Side-chain substitutions in a minibinder against a Microbacterium NIPSNAP domain-containing protein

The site on this NIPSNAP domain-containing protein from Microbacterium posed a problem of mixed chemistry. Its helices, strands and loops placed arginines, a lysine and aspartates among aromatic rings and small nonpolar groups. A binder had to cover nonpolar surface while leaving each charged or polar group with either a partner or access to water.

Target sequence: MITCVVTYTIDPDEIDAFEEFARAWMRLVDDHGGRHHGYFLPSEGASDQALALFTFPSLADYEVYRKGFGVDPQFIEADRIRDESGCVLRYERTFMRPLLPTGLDPED

Starting binder, 93 residues: SKEEIRRKAVEARKEMFDELKKVLDEDEYHEVYYILDDAFLSGSASVVLDAMEELIDEYDLSDDAKEILEKAKELFEKFAEEAGGSGGYYLFN

Predicted starting complex, target first:
């Protein structure tokens, strides 16, 4: 299992567009062999920081998923929300090995 | 204004990708898109310009694709200069 950690700097004035973008990307990940843990939006503290966490069985499975970027109509539509609103100012993607609690939830 | 430059940069980026899609096959276009979109979302004008230069100089792209990238690179260099330098953070988004 590999976890993709995405940190965002967002425009707080475009939070509604960012939520629409995030909902689209949660569906895209789930539909393309991943499992999305969700987006984590500003509450208290910095108003311009957000986080997304999702997993794939392997980096090879992630590479299959990313083949849709820029070419699949659903991926293009999700990117249109970001590009037209300017809600995402920057992001950073990191791949991490998950270390999960033992014996709490024996998920397959 | 910086807002006006940002608007022009977003439109120029869309036009660049539309033109690249016409001259690249799907696998080539996907790789170029992935590199450039990631660079645009770094939030750094210099990262974008460096990625364009690397694609022009170090990738085996057709002359048509290289010409599109060179025209785009010149245009984004002008946008960065108009906004006060290559450190035009968030300028292209």
């Amino acid at each position: 299992m590999i976890t993709c950690v995405v940190t965002y700097t967002i425009d707080p004035d475009e939070i509604d567009a960012f939520e629409e973008f995030a909902r689209a990307w949660m569906r895209l990940v789930d539909d393309h062999g991943g499992r999305h843990h969700g987006y984590f939006l500003p509450s208290e503290g910095a108003s311009d920081q957000a986080l997304a966490l999702f997993t794939f069985p392997s980096l090879a499975d992630y590479e299959v998923y990313r083949k849709g970027f820029g070419v699949d109509p659903q991926f293009i539509e999700a990117d249109r929300i970001r590009d037209e609103s300017g809600c995402v100012l920057r992001y950073e993607r990191t791949f991490m090995r998950p270390l999960l609690p033992t014996g709490l939830d024996p998920e397959d | 204004s910086k807002e006006e430059i940002r608007r022009k940069a977003v439109e120029a980026r869309k036009e660049m990708f539309d033109e690249l899609k016409k001259v690249l096959d799907e696998d080539e276009y996907h790789e170029v898109y992935y590199i450039l979109d990631d660079a645009f979302l770094s939030g750094s004008a210099s990262v974008v310009l460096d990625a364009m230069e690397e694609l022009i100089d170090e990738y085996d792209l057709s002359d048509d694709a290289k010409e599109i990238l060179e025209k785009a690179k010149e245009l984004f260099e002008k946008f960065a200069e108009e906004a006060g330098g290559s450190g035009g953070y968030y300028l292209f988004n």

All structures and binding effects described here were predicted by computation, and none was measured. Each candidate was made from the best design so far, called the template. Target residues are labelled as such, and all others belong to the binder.

The starting design engaged the target mainly through its second helix, from Tyr29 to Leu41. Along it, Glu31, Asp37 and Asp38 formed salt bridges with target Arg66, Arg82 and Arg93, respectively, while Tyr33 and Tyr34 lay against target Phe69. The first helix and the C-terminal loop added further contacts.

Predicted binding after His30→Glu + Tyr34→Trp remained comparable. In the second helix, His30 had hydrogen-bonded to the backbone of target Arg66 and rested against target Arg66, Lys67 and Phe69. Glutamate only grazed this basic patch despite its complementary charge. Trp34 kept a ring against target Arg66, Phe69 and Arg93 but lacked the tyrosine's hydrogen bonds to target Tyr62 and Arg93, and Asp38 lost its bond to target Tyr91. Packing by the larger ring may have offset these losses. The template was unchanged.

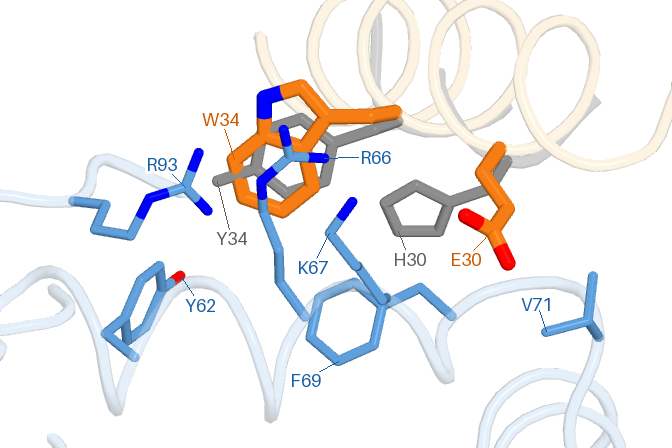
His30→Glu + Tyr34→Trp, with old side chains in gray, new ones in orange, and target Tyr62, Arg66, Lys67, Phe69, Val71 and Arg93 in blue. Dashes in these pictures mark polar contacts in a single prediction; some don't hold up in repeat predictions, and the text doesn't count them.

In terms of predicted binding, Tyr29→Pro was a large step backward from the template. Tyr29 had lain against Val71 in a target loop, and the candidate could not be placed reliably on the target. Proline removes the ring and lacks the amide hydrogen used in helical hydrogen bonding, so lost packing and a disturbed second helix were both plausible causes.

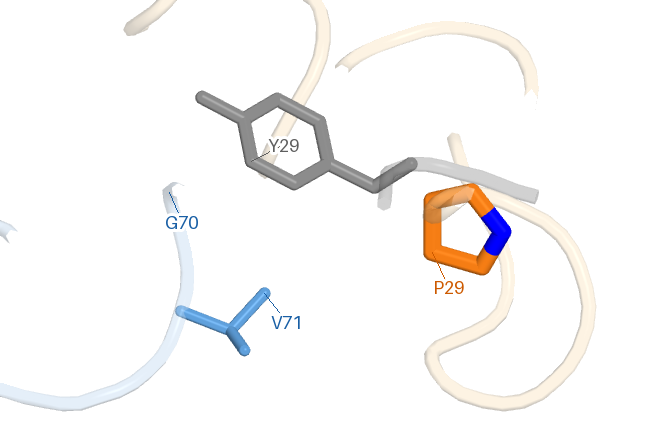
Tyr29→Pro laid onto the template's pose, beside target Gly70 and Val71.

The computed verdict on Leu41→Asp was a probable large loss in affinity. Leu41, at the end of the second helix, had packed against target Arg82 and Tyr91 and shared a main-chain hydrogen bond with the latter. No dependable complex emerged with aspartate. A short carboxylate is costly to remove from water and probably could not replace leucine's nonpolar contact, even near an arginine.

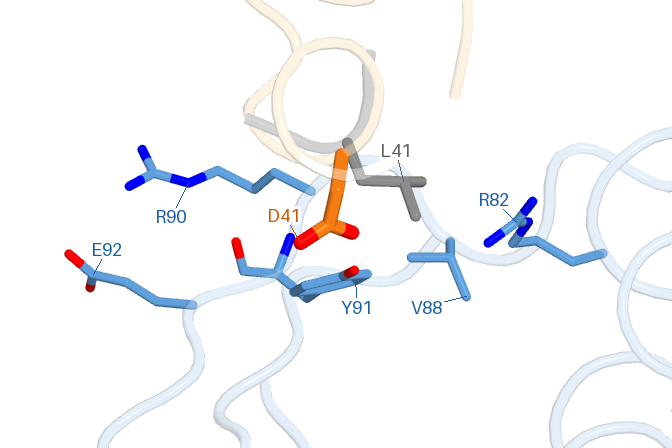
Leu41→Asp laid onto the template's pose, with target Arg82, Val88, Arg90 and Tyr91.

His30→Phe + Ser42→Gln, within the binding region, was predicted to disfavor binding. Phenylalanine could not offer the histidine's hydrogen bond to the backbone of target Arg66, and glutamine added bulk at a loop position where serine had only brushed target Arg90 and Tyr91. The candidate's placement was uncertain, and either substitution could have been responsible.

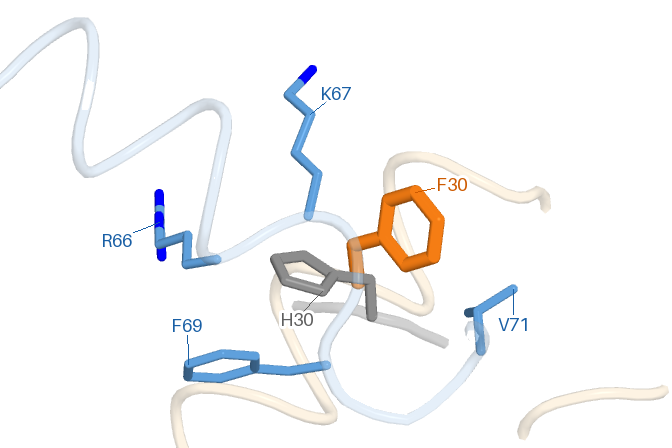
His30→Phe with target Arg66, Lys67, Phe69 and Val71.

The Tyr29→Glu variant showed sharply reduced binding in the prediction. It gave no trustworthy arrangement on the target. Because glutamate suits a helix, this second loss at the position suggested that the ring's contact with target Val71 mattered in itself, and that a charge was a poor match for that nonpolar side chain.

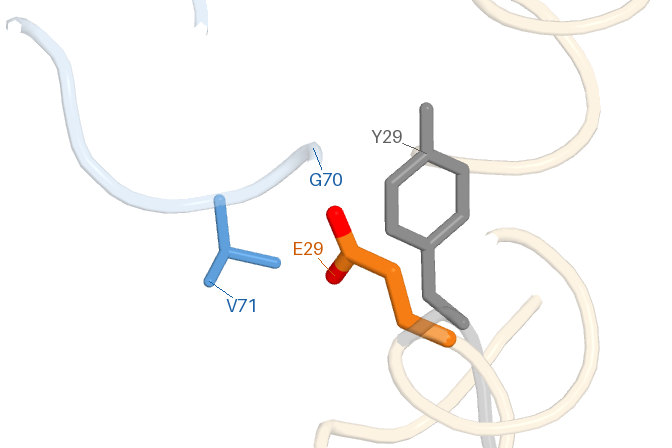
Tyr29→Glu laid onto the template's pose, near target Gly70 and Val71.

Modelled binding after Tyr29→Leu + His30→Asp deteriorated greatly. The pair removed adjacent rings that had covered target Val71 and target Arg66, Lys67 and Phe69, and the new contacts could not be established. Leucine may have lacked the reach of an aromatic ring, or aspartate may have weakened the helix, but the two effects were not separated.

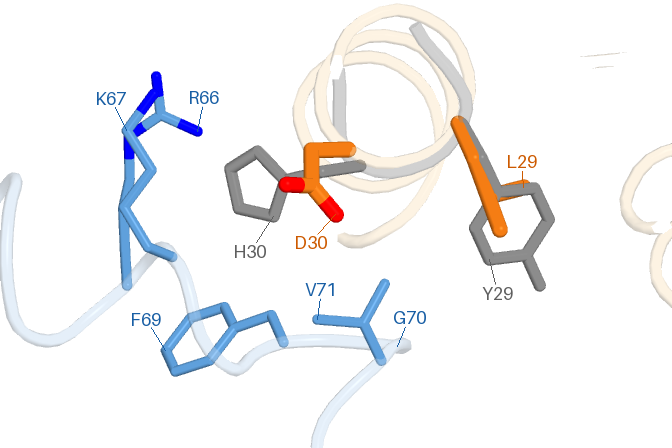
Tyr29→Leu + His30→Asp laid onto the template's pose, with target Arg66, Lys67, Phe69 and Val71.

For predicted binding, His30→Tyr was neither a gain nor a loss. Tyrosine hydrogen-bonded to target Arg66 and leaned on target Lys67, although it gave up the histidine's contact with target Phe69. One polar ring apparently served about as well as another, and the starting design remained the template.

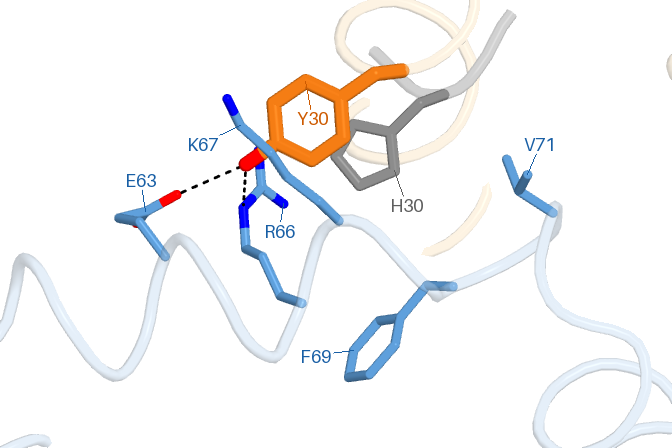
His30→Tyr among target Glu63, Arg66, Lys67, Phe69 and Val71.

The calculations pointed to a large gain in affinity for Asp38→Gln. In the second helix, aspartate had formed a salt bridge with target Arg93 and a hydrogen bond to target Tyr91. Glutamine packed against both strand residues, hydrogen-bonded to the arginine and bonded through its backbone to the tyrosine. Elsewhere, His30 gained a hydrogen bond to the backbone of target Phe69, and Asp37 gained one to target Tyr91 while escaping the like charge of target Asp79. Arg13 lost its salt bridge with target Asp83. The longer, neutral amide seemed to seat the helix better than the charge pair had, and this candidate became the template.

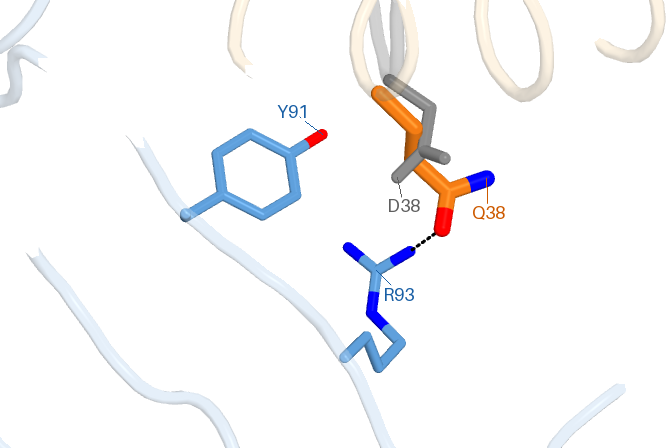
Asp38→Gln with target Tyr91 and Arg93.

At opposite ends of the second helix, Glu26→Tyr + Leu41→Gln strongly disfavored binding in the model. Glu26 had rested on target Val71, and Leu41 on target Arg82 and Tyr91, but no reliable geometry was found for their replacements. The result fitted a need for nonpolar character at position 41, although the new tyrosine could also have contributed.

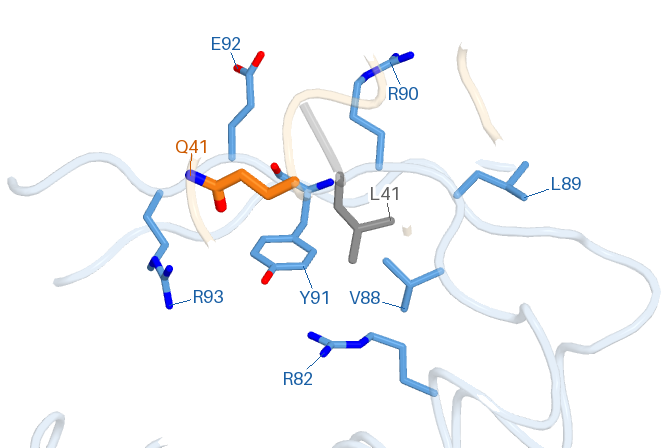
Leu41→Gln with target Arg82 and Val88 through Arg93.

The Leu91→Asn variant showed greatly reduced predicted binding. Leu91, in the C-terminal loop, had made no persistent contact, whereas asparagine hydrogen-bonded to the backbone of target Leu89. Arg13 also regained its salt bridge. However, the bond from His30 to target Phe69 and the backbone bond from Gln38 to target Tyr91 disappeared, Tyr90 left target Leu89, and Asp37 again approached target Asp79. The cost may have lain in the seating of the second helix, though the contacts did not explain how a loop substitution would alter it.

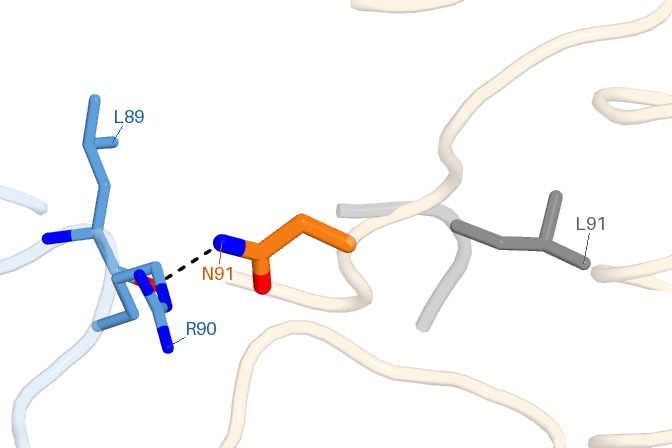
Leu91→Asn beside target Leu89 and Arg90.

Computed binding after Glu26→Asp + Glu31→Asp deteriorated steeply. Both substitutions kept the charge but shortened a side chain of the second helix by one methylene. Asp26 scarcely reached target Val71, and Asp31 lost the glutamate's salt bridges with target Arg66 and Lys67. Gln38 also lost its backbone bond to target Tyr91, and Asp37 lay close to target Asp79. Insufficient reach toward the basic pair was a plausible cause, although position 31 was not tested alone.

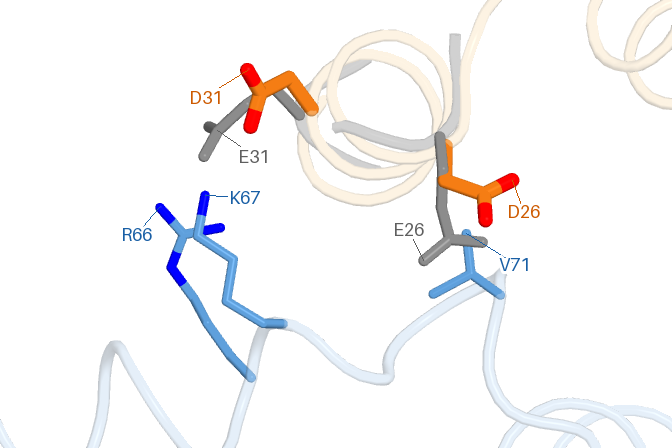
Glu26→Asp + Glu31→Asp with target Arg66, Lys67 and Val71.

In terms of expected binding, Lys14→Leu + Tyr29→Phe was an improvement over the template. Lys14, in the first helix, had lacked a lasting contact, while leucine packed against target Asp83. Phe29 kept the contact with target Val71 and extended it to target Gly70, suggesting that the ring was useful and the hydroxyl dispensable. Lys21 gained a hydrogen bond to the backbone of target Gly70, and Arg13 recovered its salt bridge with target Asp83, albeit near the like charge of target Arg82. Neither substitution could be credited alone, and both joined Gln38 in the new template.

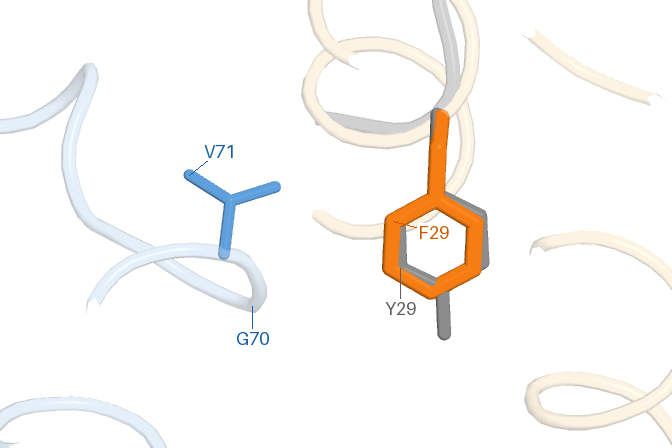
Tyr29→Phe with target Gly70 and Val71.

The prediction for Tyr90→Gln was that it probably made no real difference. Tyr90, in the C-terminal loop, had lain across target Thr9, Leu89 and Arg90, and glutamine held no regular contact. That packing apparently contributed little, perhaps because ordering a flexible tail offsets what its contacts provide. The substitution was not kept.

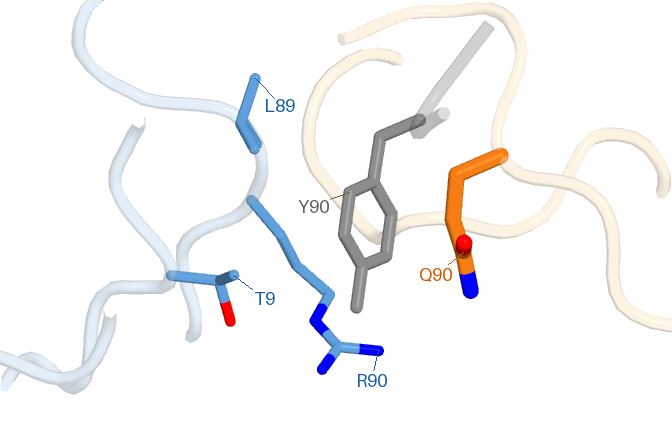
Tyr90→Gln near target Thr9, Leu89 and Arg90.

Glu26→Asp + Tyr90→Val had a neutral influence on modelled binding. Aspartate still rested against target Val71, while valine abandoned the tyrosine's contacts with the target strands. Tolerance of Asp26 here pointed toward Glu31→Asp as the source of the earlier loss, though the template had since changed. Neither substitution was carried forward.

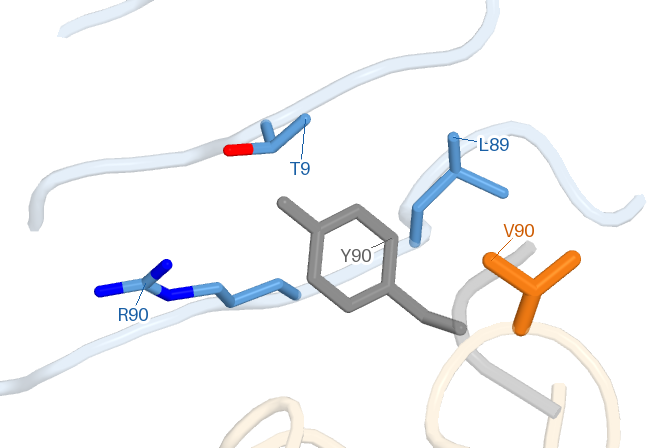
Tyr90→Val with target Thr9, Leu89 and Arg90.

The His30→Val variant showed essentially unchanged predicted binding. Valine gave up the histidine's hydrogen bonds to target Arg66 and Phe69 and packed against target Lys67 and Val71. Tyr34 gained packing against target Tyr62, while Glu31 lost its salt bridge with target Lys67. Nonpolar contact may have compensated for the polar losses, and the template retained histidine.

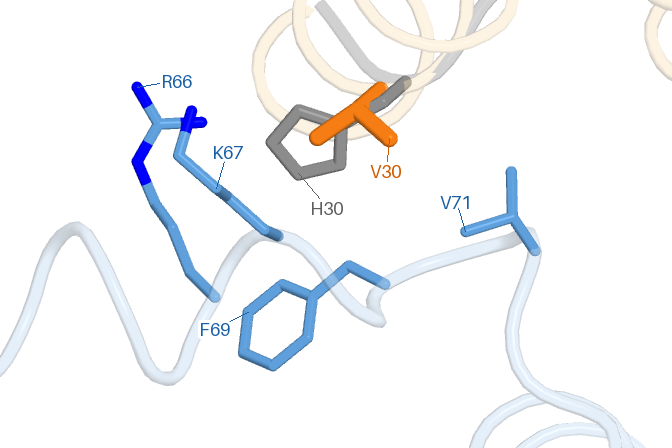
His30→Val among target Arg66, Lys67, Phe69 and Val71.

Expected binding after Tyr89→Gln + Leu91→Asn remained comparable. Neither original loop residue had engaged the target consistently. Gln89 did not either, Asn91 only skimmed target Leu89, and Tyr90 lost its packing. Unlike the earlier Leu91→Asn candidate, this one preserved the hydrogen bonds of the second helix, which might explain the milder result. Either the newer template or Gln89 could have made that difference. The pair was not adopted.

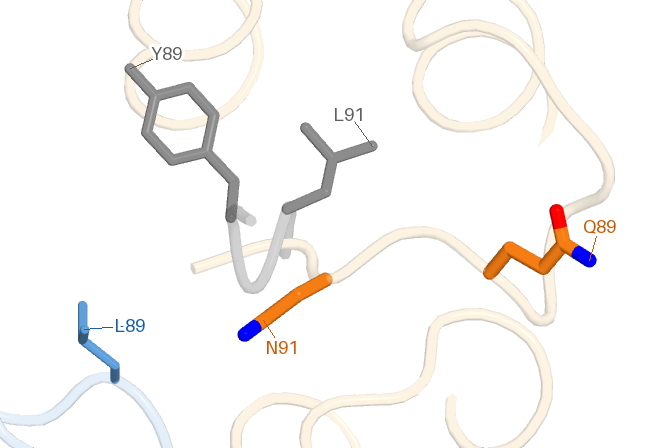
Tyr89→Gln + Leu91→Asn near target Leu89, with the template laid onto the candidate's pose.

For computed binding, Gln38→Val was a major step backward from the template. Glutamine's hydrogen bonds to target Tyr91 and Arg93 gave way to marginal contact with both. His30 also stopped packing against target Phe69, and Glu31 lost its salt bridge with target Lys67. Valine is short and has no polar side-chain group, so together with the aspartate result this suggested that the position needed both length and hydrogen-bonding capacity.

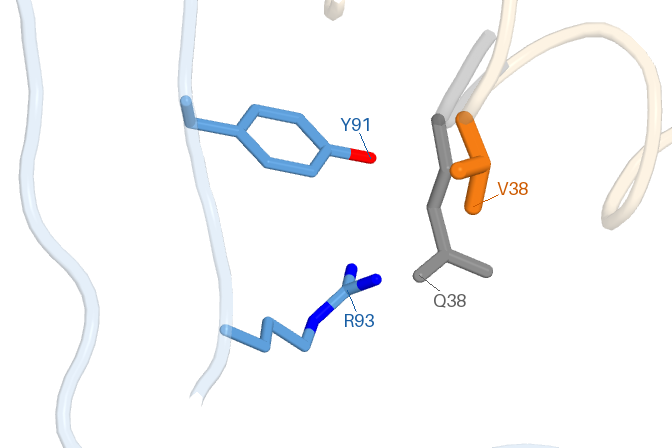
Gln38→Val with target Tyr91 and Arg93.

The best design overall carried Lys14→Leu + Tyr29→Phe + Asp38→Gln. It was predicted to bind far better than the starting design, and its interface was modelled with confidence.

Final sequence: SKEEIRRKAVEARLEMFDELKKVLDEDEFHEVYYILDQAFLSGSASVVLDAMEELIDEYDLSDDAKEILEKAKELFEKFAEEAGGSGGYYLFN

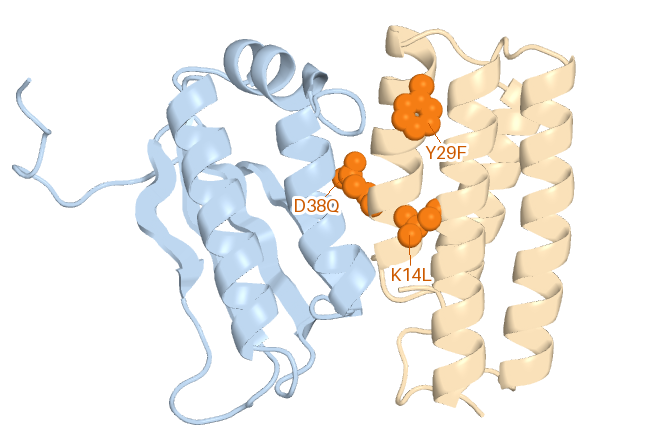
The final complex, with the target in pale blue, the binder in pale orange, and the side chains of Leu14, Phe29 and Gln38 as orange spheres.

Taken together, the predictions favored an interface carried by the binder's second helix. They preferred a long, neutral amide at position 38 against target Tyr91 and Arg93, nonpolar leucine at 41 against target Arg82 and Tyr91, and an aromatic ring at 29 over target Gly70 and Val71, best as phenylalanine accompanied by Leu14. Position 31 probably needed the reach of glutamate toward target Arg66 and Lys67. Tyr33, Tyr34 and Asp37 supplied further packing and polar bonds but were not tested individually.

Position 30 accepted tyrosine or valine, and the contacts of Tyr90 appeared dispensable, although Leu91→Asn in the same loop was costly in one setting. The predictions argued against proline or glutamate at 29, polar residues at 41, and short side chains at 38 and probably 31. On this arginine-rich site, they favored side chains that could reach and pack against their partners over opposite charge alone.